Changing a nanobody against an Endozoicomonas MATH domain-containing protein

Target, a MATH domain-containing protein from Endozoicomonas: MKVWRFKILVGYCFALFANLLLSSDGFAFSDTEKRITSLKLMMHAKVSTLKHHNVRLLWKIEGYTQKMLDAITGRKTAIYSPPIYTSPFGYQFRAKLYLNGDGLGQGTHLSLFFVLMKGDYDEFLPWPFQKKITMTLIDQANAGNVTDAFFSDPCSSSFQKPVSDMNIAIGIPTFLPLSTVDKMDNRQFIKDDTLFIQLNVD

Starting nanobody, numbered sequentially along the chain: QVQLVESGGGLVQAGGSLRLSCAASGSTFSNLSVGWYRQAPGKQRDFLAVITYKGETVYADSVKGRFTISRDNAKNTAYLQMNSLKVEDTAVYYCAASEKSLYSVVYWGQGTQVTVSS

Structure prediction before any mutation:
């Protein structure tokens, strides 16, 4: 917490300095005034994101049919979300999805995983990673999402400080049966060849 | 670590039935998904059925309607009820399990022989 408190303090001091310059800078020349305004906007954006308690990755996956074919044939068995941070100075992670399954779910289930990644702020963060990870497949007909969750295991190497770009993926190999992905009562997970995956990190 | 022990294999006449059991220890059983596989000599391992920690089931087309997977969380055991057995069902049958929040690691039992005679 000491290092994190220092980074937060530095961020607040920079925001306060930028605000003081802008408020006292009513007579500033245009180039300098533009730079200060840009810095203030950046700091306000960063402060706003620090107010969020829950980080949510919303992952839009287009081209489902081709990606499923690639998974079945083995050309590309897994796909990755874009990386995202848990907070402006937080942990970096991404989702990993096997459309034709992995492990016990191979050929039968969607297998959905969380991947902790080397992030810019790892030296200032507590380790091991300690969060609840919630995984959701969005029902685009709003009749009922598929949701499951697990807590990070502090003994798992997947939740230690990364020494390479990505830690070993961890998640739910049997997240959802493939037989139900396209088949609906009044739910629709695939629409216009597109699905949505959400990860929440608490 | 999860340990799996299969039982219930043996010799059966074609058209007959067997019930295989898979007893699990070393983890909370309600967090396990359990599957059954088989391997005949000289062939690759075939998927048969899986029952998830939520109780959802998936079957291979080759056994759908003849085999039924189930679980009893109170007994830490999963079952494979095999009906209308055929000579081509002769194989070593393996139980497999995976934990909900683990590295896609699959734990395997030692296998139990099922032999279907004509």
């Amino acid at each position: 917490m000491k290092v994190w408190r220092f980074k937060i303090l530095v961020g607040y001091c920079f925001a306060l300095f930028a605000n003081l310059l802008l408020s006292s800078d009513g007579f500033a020349f245009s180039d300098t005034e533009k730079r200060i305004t840009s810095l203030k906007l950046m700091m306000h954006a960063k402060v706003s994101t620090l107010k969020h308690h829950n980080v949510r990755l919303l992952w839009k996956i287009e081209g489902y049919t081709q990606k499923m074919l690639d998974a079945i044939t083995g050309r590309k068995t897994a796909i990755y979300s874009p990386p995202i941070y848990t907070s402006p100075f937080g942990y970096q992670f991404r989702a990993k999805l096997y459309l034709n399954g992995d492990g016990l779910g191979q050929g039968t289930h969607l297998s959905l995983f969380f991947v902790l990644m080397k992030g810019d702020y790892d030296e200032f963060l507590p380790w091991p990673f300690q969060k609840k990870i919630t995984m959701t497949l969005i029902d685009q007909a709003n009749a009922g999402n598929v949701t499951d969750a697990f807590f990070s295991d502090p003994c798992s190497s997947s939740f230690q400080k990364p020494v390479s770009d990505m830690n070993i993926a961890i998640g739910i190999p049997t997240f959802l049966p493939l037989s139900t992905v396209d088949k609906m009562d009044n739910r629709q997970f695939i629409k216009d060849d597109t699905l949505f995956i959400q990860l929440n990190v608490d | 670590q999860v340990q799996l022990v299969e039982s219930g294999g043996g010799l059966v006449q074609a058209g007959g039935s067997l019930r295989l059991s898979c007893a699990a220890s070393g983890s909370t059983f309600s967090n396990l998904s359990v599957g059954w596989y088989r391997q005949a000599p000289g062939k690759q391992r075939d998927f048969l059925a899986v029952i998830t920690y939520k109780g959802e089931t998936v079957y291979a087309d080759s056994v759908k309607g003849r085999f039924t997977i189930s679980r009893d969380n109170a007994k830490n055991t999963a079952y494979l009820q095999m009906n209308s057995l055929k000579v081509e069902d002769t194989a070593v049958y393996y139980c497999a399990a995976s934990e909900k929040s683990l590295y896609s690691v699959v734990y395997w039992g030692q296998g139990t022989q099922v032999t279907v005679s004509s």

All structures and effects on binding described here were computed, and none was measured in an experiment.

The first trial made the change S101Y in the nanobody's CDR3 loop, where Ser101 rested against the target's Phe150. Computed binding went down sharply from the starting design, which remained the baseline. The variant had no reliable pose, so contacts could not explain the drop.

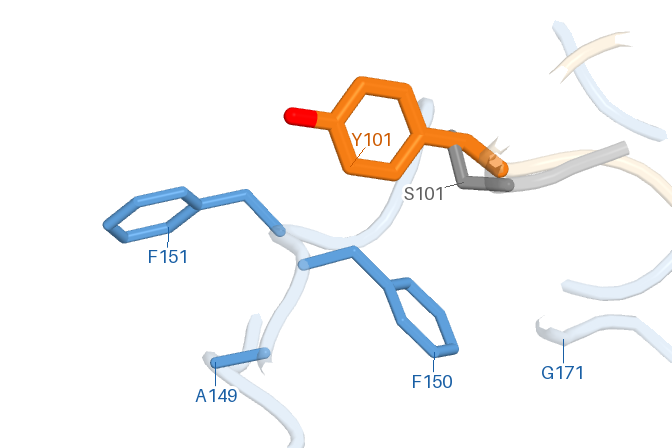
S101Y near target Phe150 and Gly171, with the old side chain gray, the new one orange and target residues blue. Dashes in these pictures mark polar contacts in a single prediction; the text goes by what most predictions agree on, which may be fewer bonds.

The second trial combined S101Q/Y103E. Ser101 lay on target Phe150, and Tyr103, also in CDR3, lay on target Ile168 and Ile170. The pair came out ahead in the prediction and became the baseline. Gln101 touched Phe150 and Ile170 and made a backbone hydrogen bond with target Gly171. Glu103 formed a salt bridge with target Lys96 and hydrogen bonds to target Tyr98 and the Ala169 backbone. These polar links may have outweighed the lost salt bridge between binder Lys100 and target Asp148, although neither change could be credited alone.

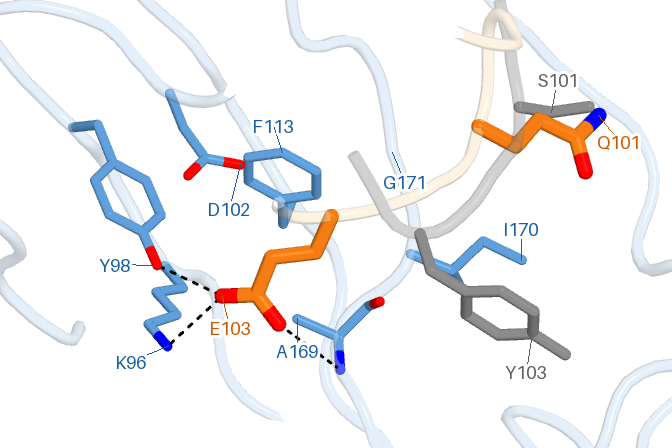
S101Q/Y103E among target Lys96, Tyr98, Phe113, Ala169, Ile170 and Gly171.

Next came Q101Y, replacing the glutamine that touched target Phe150, Ile170 and Gly171. The variant was expected to be a stronger binder and was carried forward. Tyr101 kept the same contacts, and its ring perhaps covered this nonpolar surface better. Tyrosine here had fared badly in the first trial, so its value apparently depended on whether binder position 103 held tyrosine or glutamate.

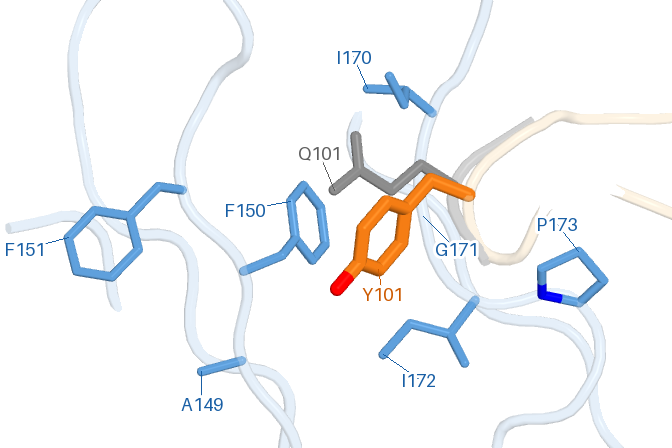
Q101Y beside target Phe150, Ile170, Gly171 and Ile172.

The fourth trial, E103K, reversed the charge of a residue that paired with target Lys96 and hydrogen-bonded to target Tyr98, but also sat near the negatively charged target Asp102. It ranked far worse in the prediction and was dropped. No dependable pose emerged. Plausibly, the glutamate's polar partners mattered more than any repulsion from Asp102.

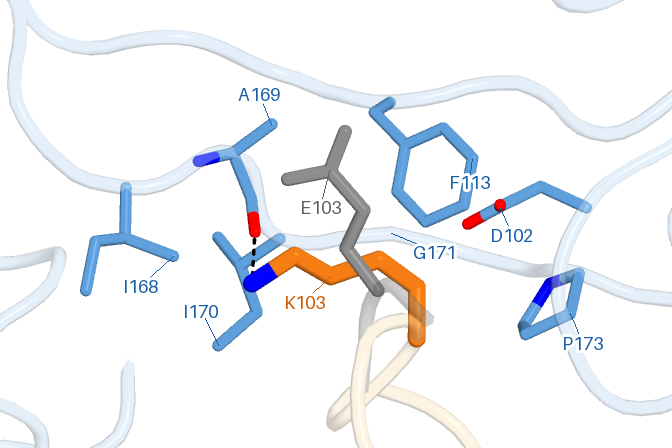
E103K near target Asp102, Phe113, Ala169 and Ile170.

K100R/E103R changed the same glutamate together with CDR3 Lys100, which only grazed target residues 171 to 173. Computed binding fell steeply, and the baseline stood. Arg100 gained a salt bridge with target Asp148, but Arg103 lay on target Ile168 and Ile170 without the glutamate's polar bonds. Given the lysine result, a positive charge at 103 was the likelier cause, though this trial did not isolate it.

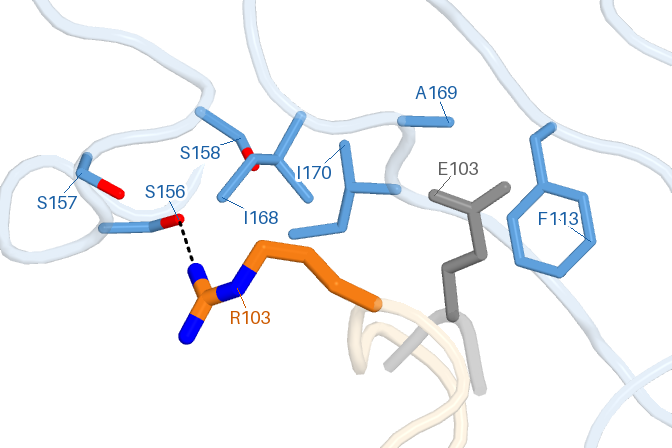
E103R, from K100R/E103R, near target Ser156, Ser158, Ile168 and Ile170.

The sixth trial was A96F, at the base of CDR3, where the alanine just brushed target Leu104. The design came out far behind in the prediction and was set aside. It yielded no trustworthy pose, but a phenyl ring may simply have been too large for the space.

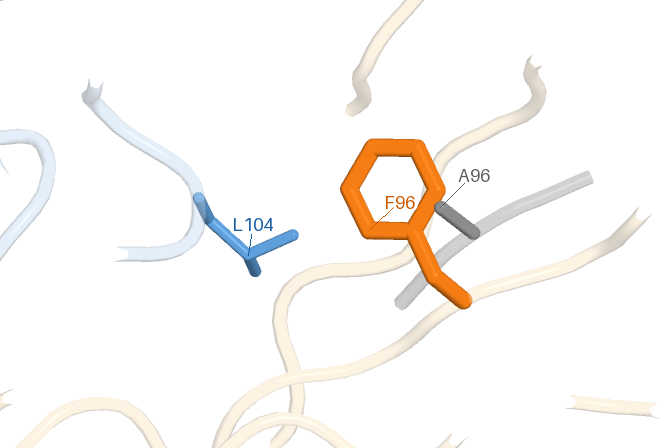
A96F next to target Leu104.

In CDR2, V58S replaced a valine that sat against target Thr108, His109 and Pro177. This variant was expected to be a weaker binder, so the valine stayed. Ser58 made only marginal contact with His109 and Pro177, suggesting that a small polar side chain left the patch poorly covered.

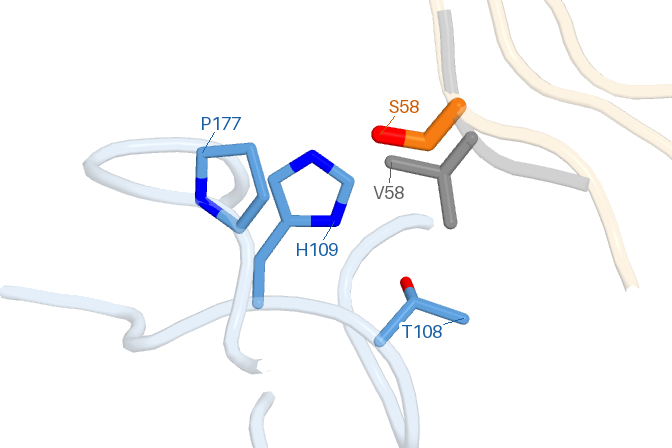
V58S facing target Thr108, His109 and Pro177.

The eighth trial, L102S, changed a CDR3 leucine that had little contact with target Phe113 and Pro173. Computed binding went up, giving a new baseline. Ser102 itself hardly touched the target, but neighboring Tyr101 now packed against target Gly171. Removing an underused, bulky side chain may have let the loop settle closer.

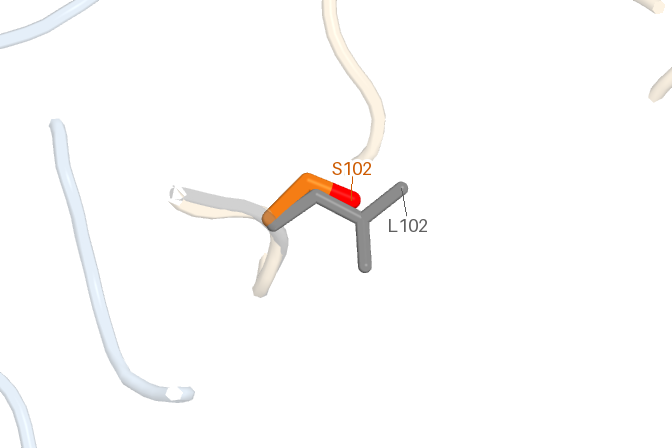
L102S, with no target residue near enough to be drawn.

E56D shortened a CDR2 glutamate that hydrogen-bonded to target His109 and leaned on target Pro177. Predicted binding was essentially unchanged, and the baseline was retained. Asp56 held no consistent contact with the target, which implied that the glutamate's contacts had contributed little.

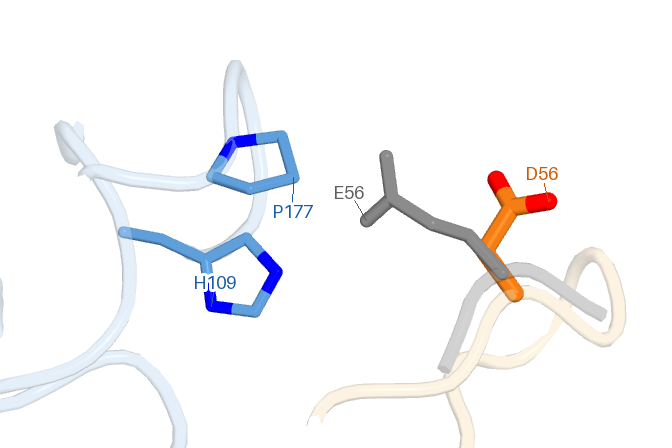
E56D beside target His109 and Pro177.

The tenth trial paired V58W/S104A. Val58 covered target Thr108, His109 and Pro177, while CDR3 Ser104 hydrogen-bonded to target Asp102. The pair ranked much worse in the prediction and was not kept. With no credible pose, crowding by the tryptophan could not be told apart from loss of the serine hydroxyl.

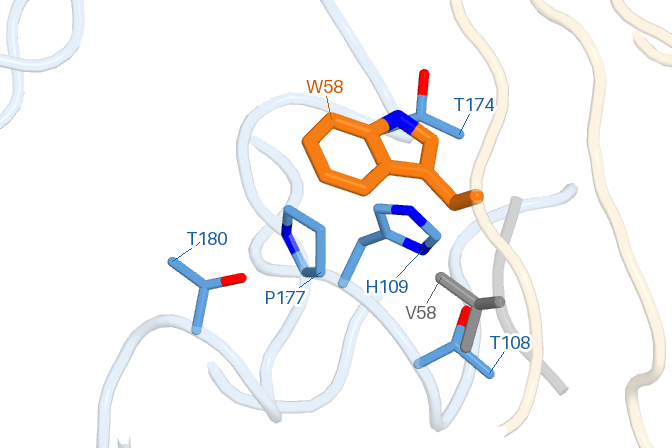
V58W, from V58W/S104A, near target Thr108, His109 and Pro177.

Y101D replaced the ring that spanned target Phe150 and residues 170 to 172. Computed binding went down, and Tyr101 was retained. Asp101 touched only Phe150, the backbone bond to Gly171 disappeared, and binder Glu103 lost its links to target Lys96 and Tyr98. A short, charged side chain probably suited this nonpolar surface poorly and unsettled the rest of the loop.

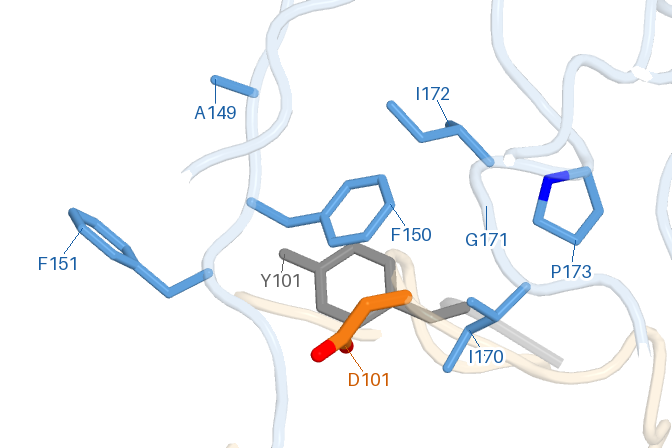
Y101D beside target Phe150, Ile170, Gly171 and Ile172.

The twelfth trial made T52S/E56D/E99P. In CDR2, Thr52 rested on target Thr174 and Glu56 contacted target His109 and Pro177; in CDR3, Glu99 barely reached target Pro173. The combination came out ahead in the prediction and became the baseline. Ser52 and Pro99 touched the target only lightly, while Asp56 this time kept the glutamate's contacts. Binder Ser33 gained a hydrogen bond to Thr174, and binder Val50 and Tyr53 gained packing on target Thr108 and Ile172, respectively, though some other CDR2 contacts were lost. Proline may have stiffened CDR3, but the gain could not be assigned to one change.

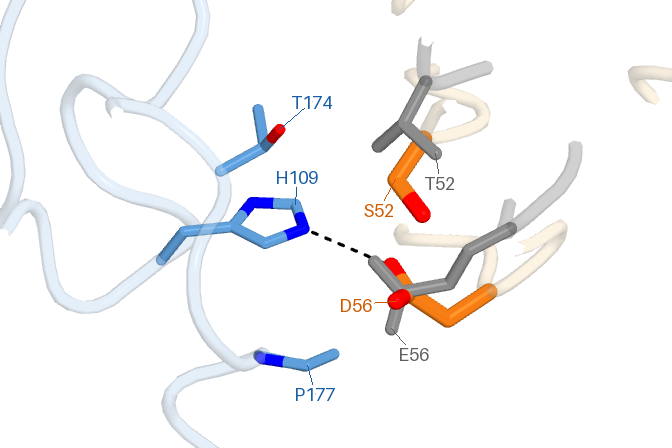
T52S and E56D, from T52S/E56D/E99P, near target His109, Thr174 and Pro177.

S102H altered a serine whose backbone now hydrogen-bonded to target Gly171. The variant was expected to be a much weaker binder and was discarded. His102 lacked that bond, and neighboring Glu103 lost the hydrogen bonds it made in this baseline to target Ser156 and Ser158. Like the earlier leucine, histidine seemed too bulky to let the loop lie close.

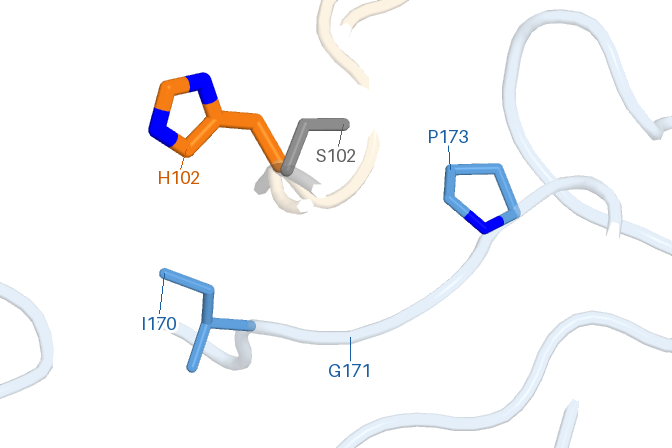
S102H near target Ile170, Gly171 and Pro173.

The fourteenth trial, G35P, changed a CDR1 glycine in faint contact with target Leu104. It ranked far worse in the prediction, leaving the baseline as it was. No convincing pose was obtained; proline may have distorted the nanobody's strand or crowded the leucine.

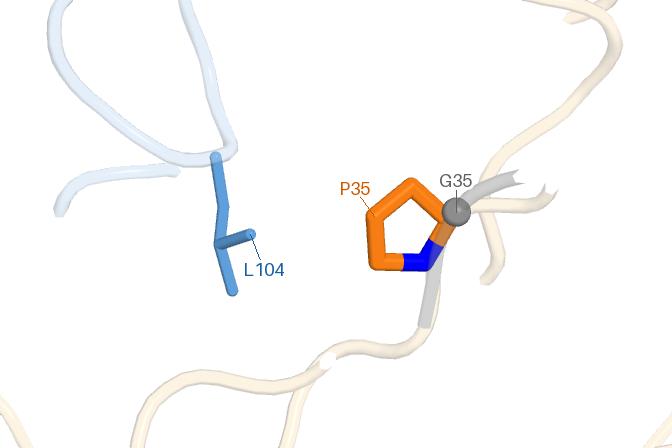
G35P next to target Leu104.

G35N put asparagine in place of the same glycine near target Leu104. Computed binding dropped heavily, and the glycine was kept. Asn35 packed on Leu104 and hydrogen-bonded to its backbone, but binder Val50 lost contact with that leucine. Together with the proline result, this suggested that glycine left room for Leu104, and that a new hydrogen bond could not make up for filling the space.

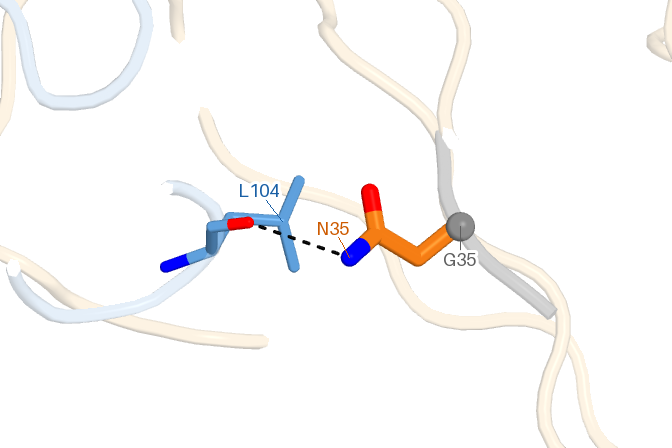
G35N next to target Leu104.

The best design came from the twelfth trial and carried T52S/E56D/E99P/S101Y/L102S/Y103E. It ranked far better than the start in the prediction, and its interface was modelled with confidence.

Final nanobody: QVQLVESGGGLVQAGGSLRLSCAASGSTFSNLSVGWYRQAPGKQRDFLAVISYKGDTVYADSVKGRFTISRDNAKNTAYLQMNSLKVEDTAVYYCAASPKYSESVVYWGQGTQVTVSS

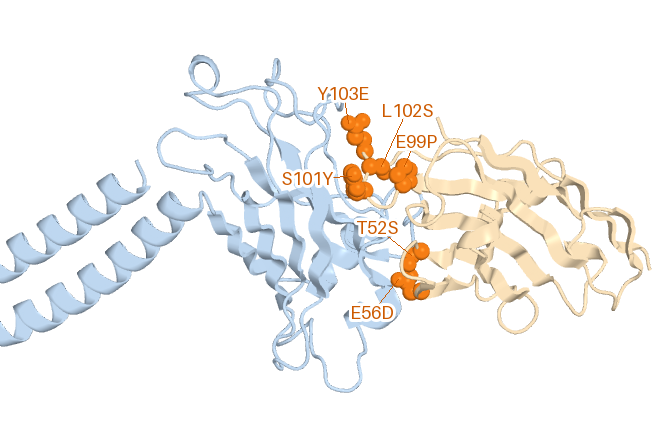
The final complex, with the target pale blue, the binder pale orange and side chains that differ from the start shown as orange spheres.

Against this target, the predictions favor a CDR3 with an aromatic residue at 101 on target Phe150, a small residue at 102 whose backbone can pair with target Gly171, and glutamate at 103. The glutamate's modelled partners shifted from target Lys96 and Tyr98 to Ser156 and Ser158, so it appears to suit a polar neighborhood more than one fixed salt bridge. Binder Ser104 supplies a hydrogen bond to target Asp102, though its worth was never tested alone.

Elsewhere, the favored design surrounds target Leu104 with binder Val50, Ser98 and Val106, leaving space at Gly35 and Ala96. It covers target Thr108 with binder Phe47, Val50 and a medium-sized nonpolar residue at 58, while binder Ser33 and Tyr53 hydrogen-bond to target Thr174 and Asp148. The predictions argue against a positive charge at binder position 103, aspartate at 101, serine at 58 and added bulk at 35, 96 or 102.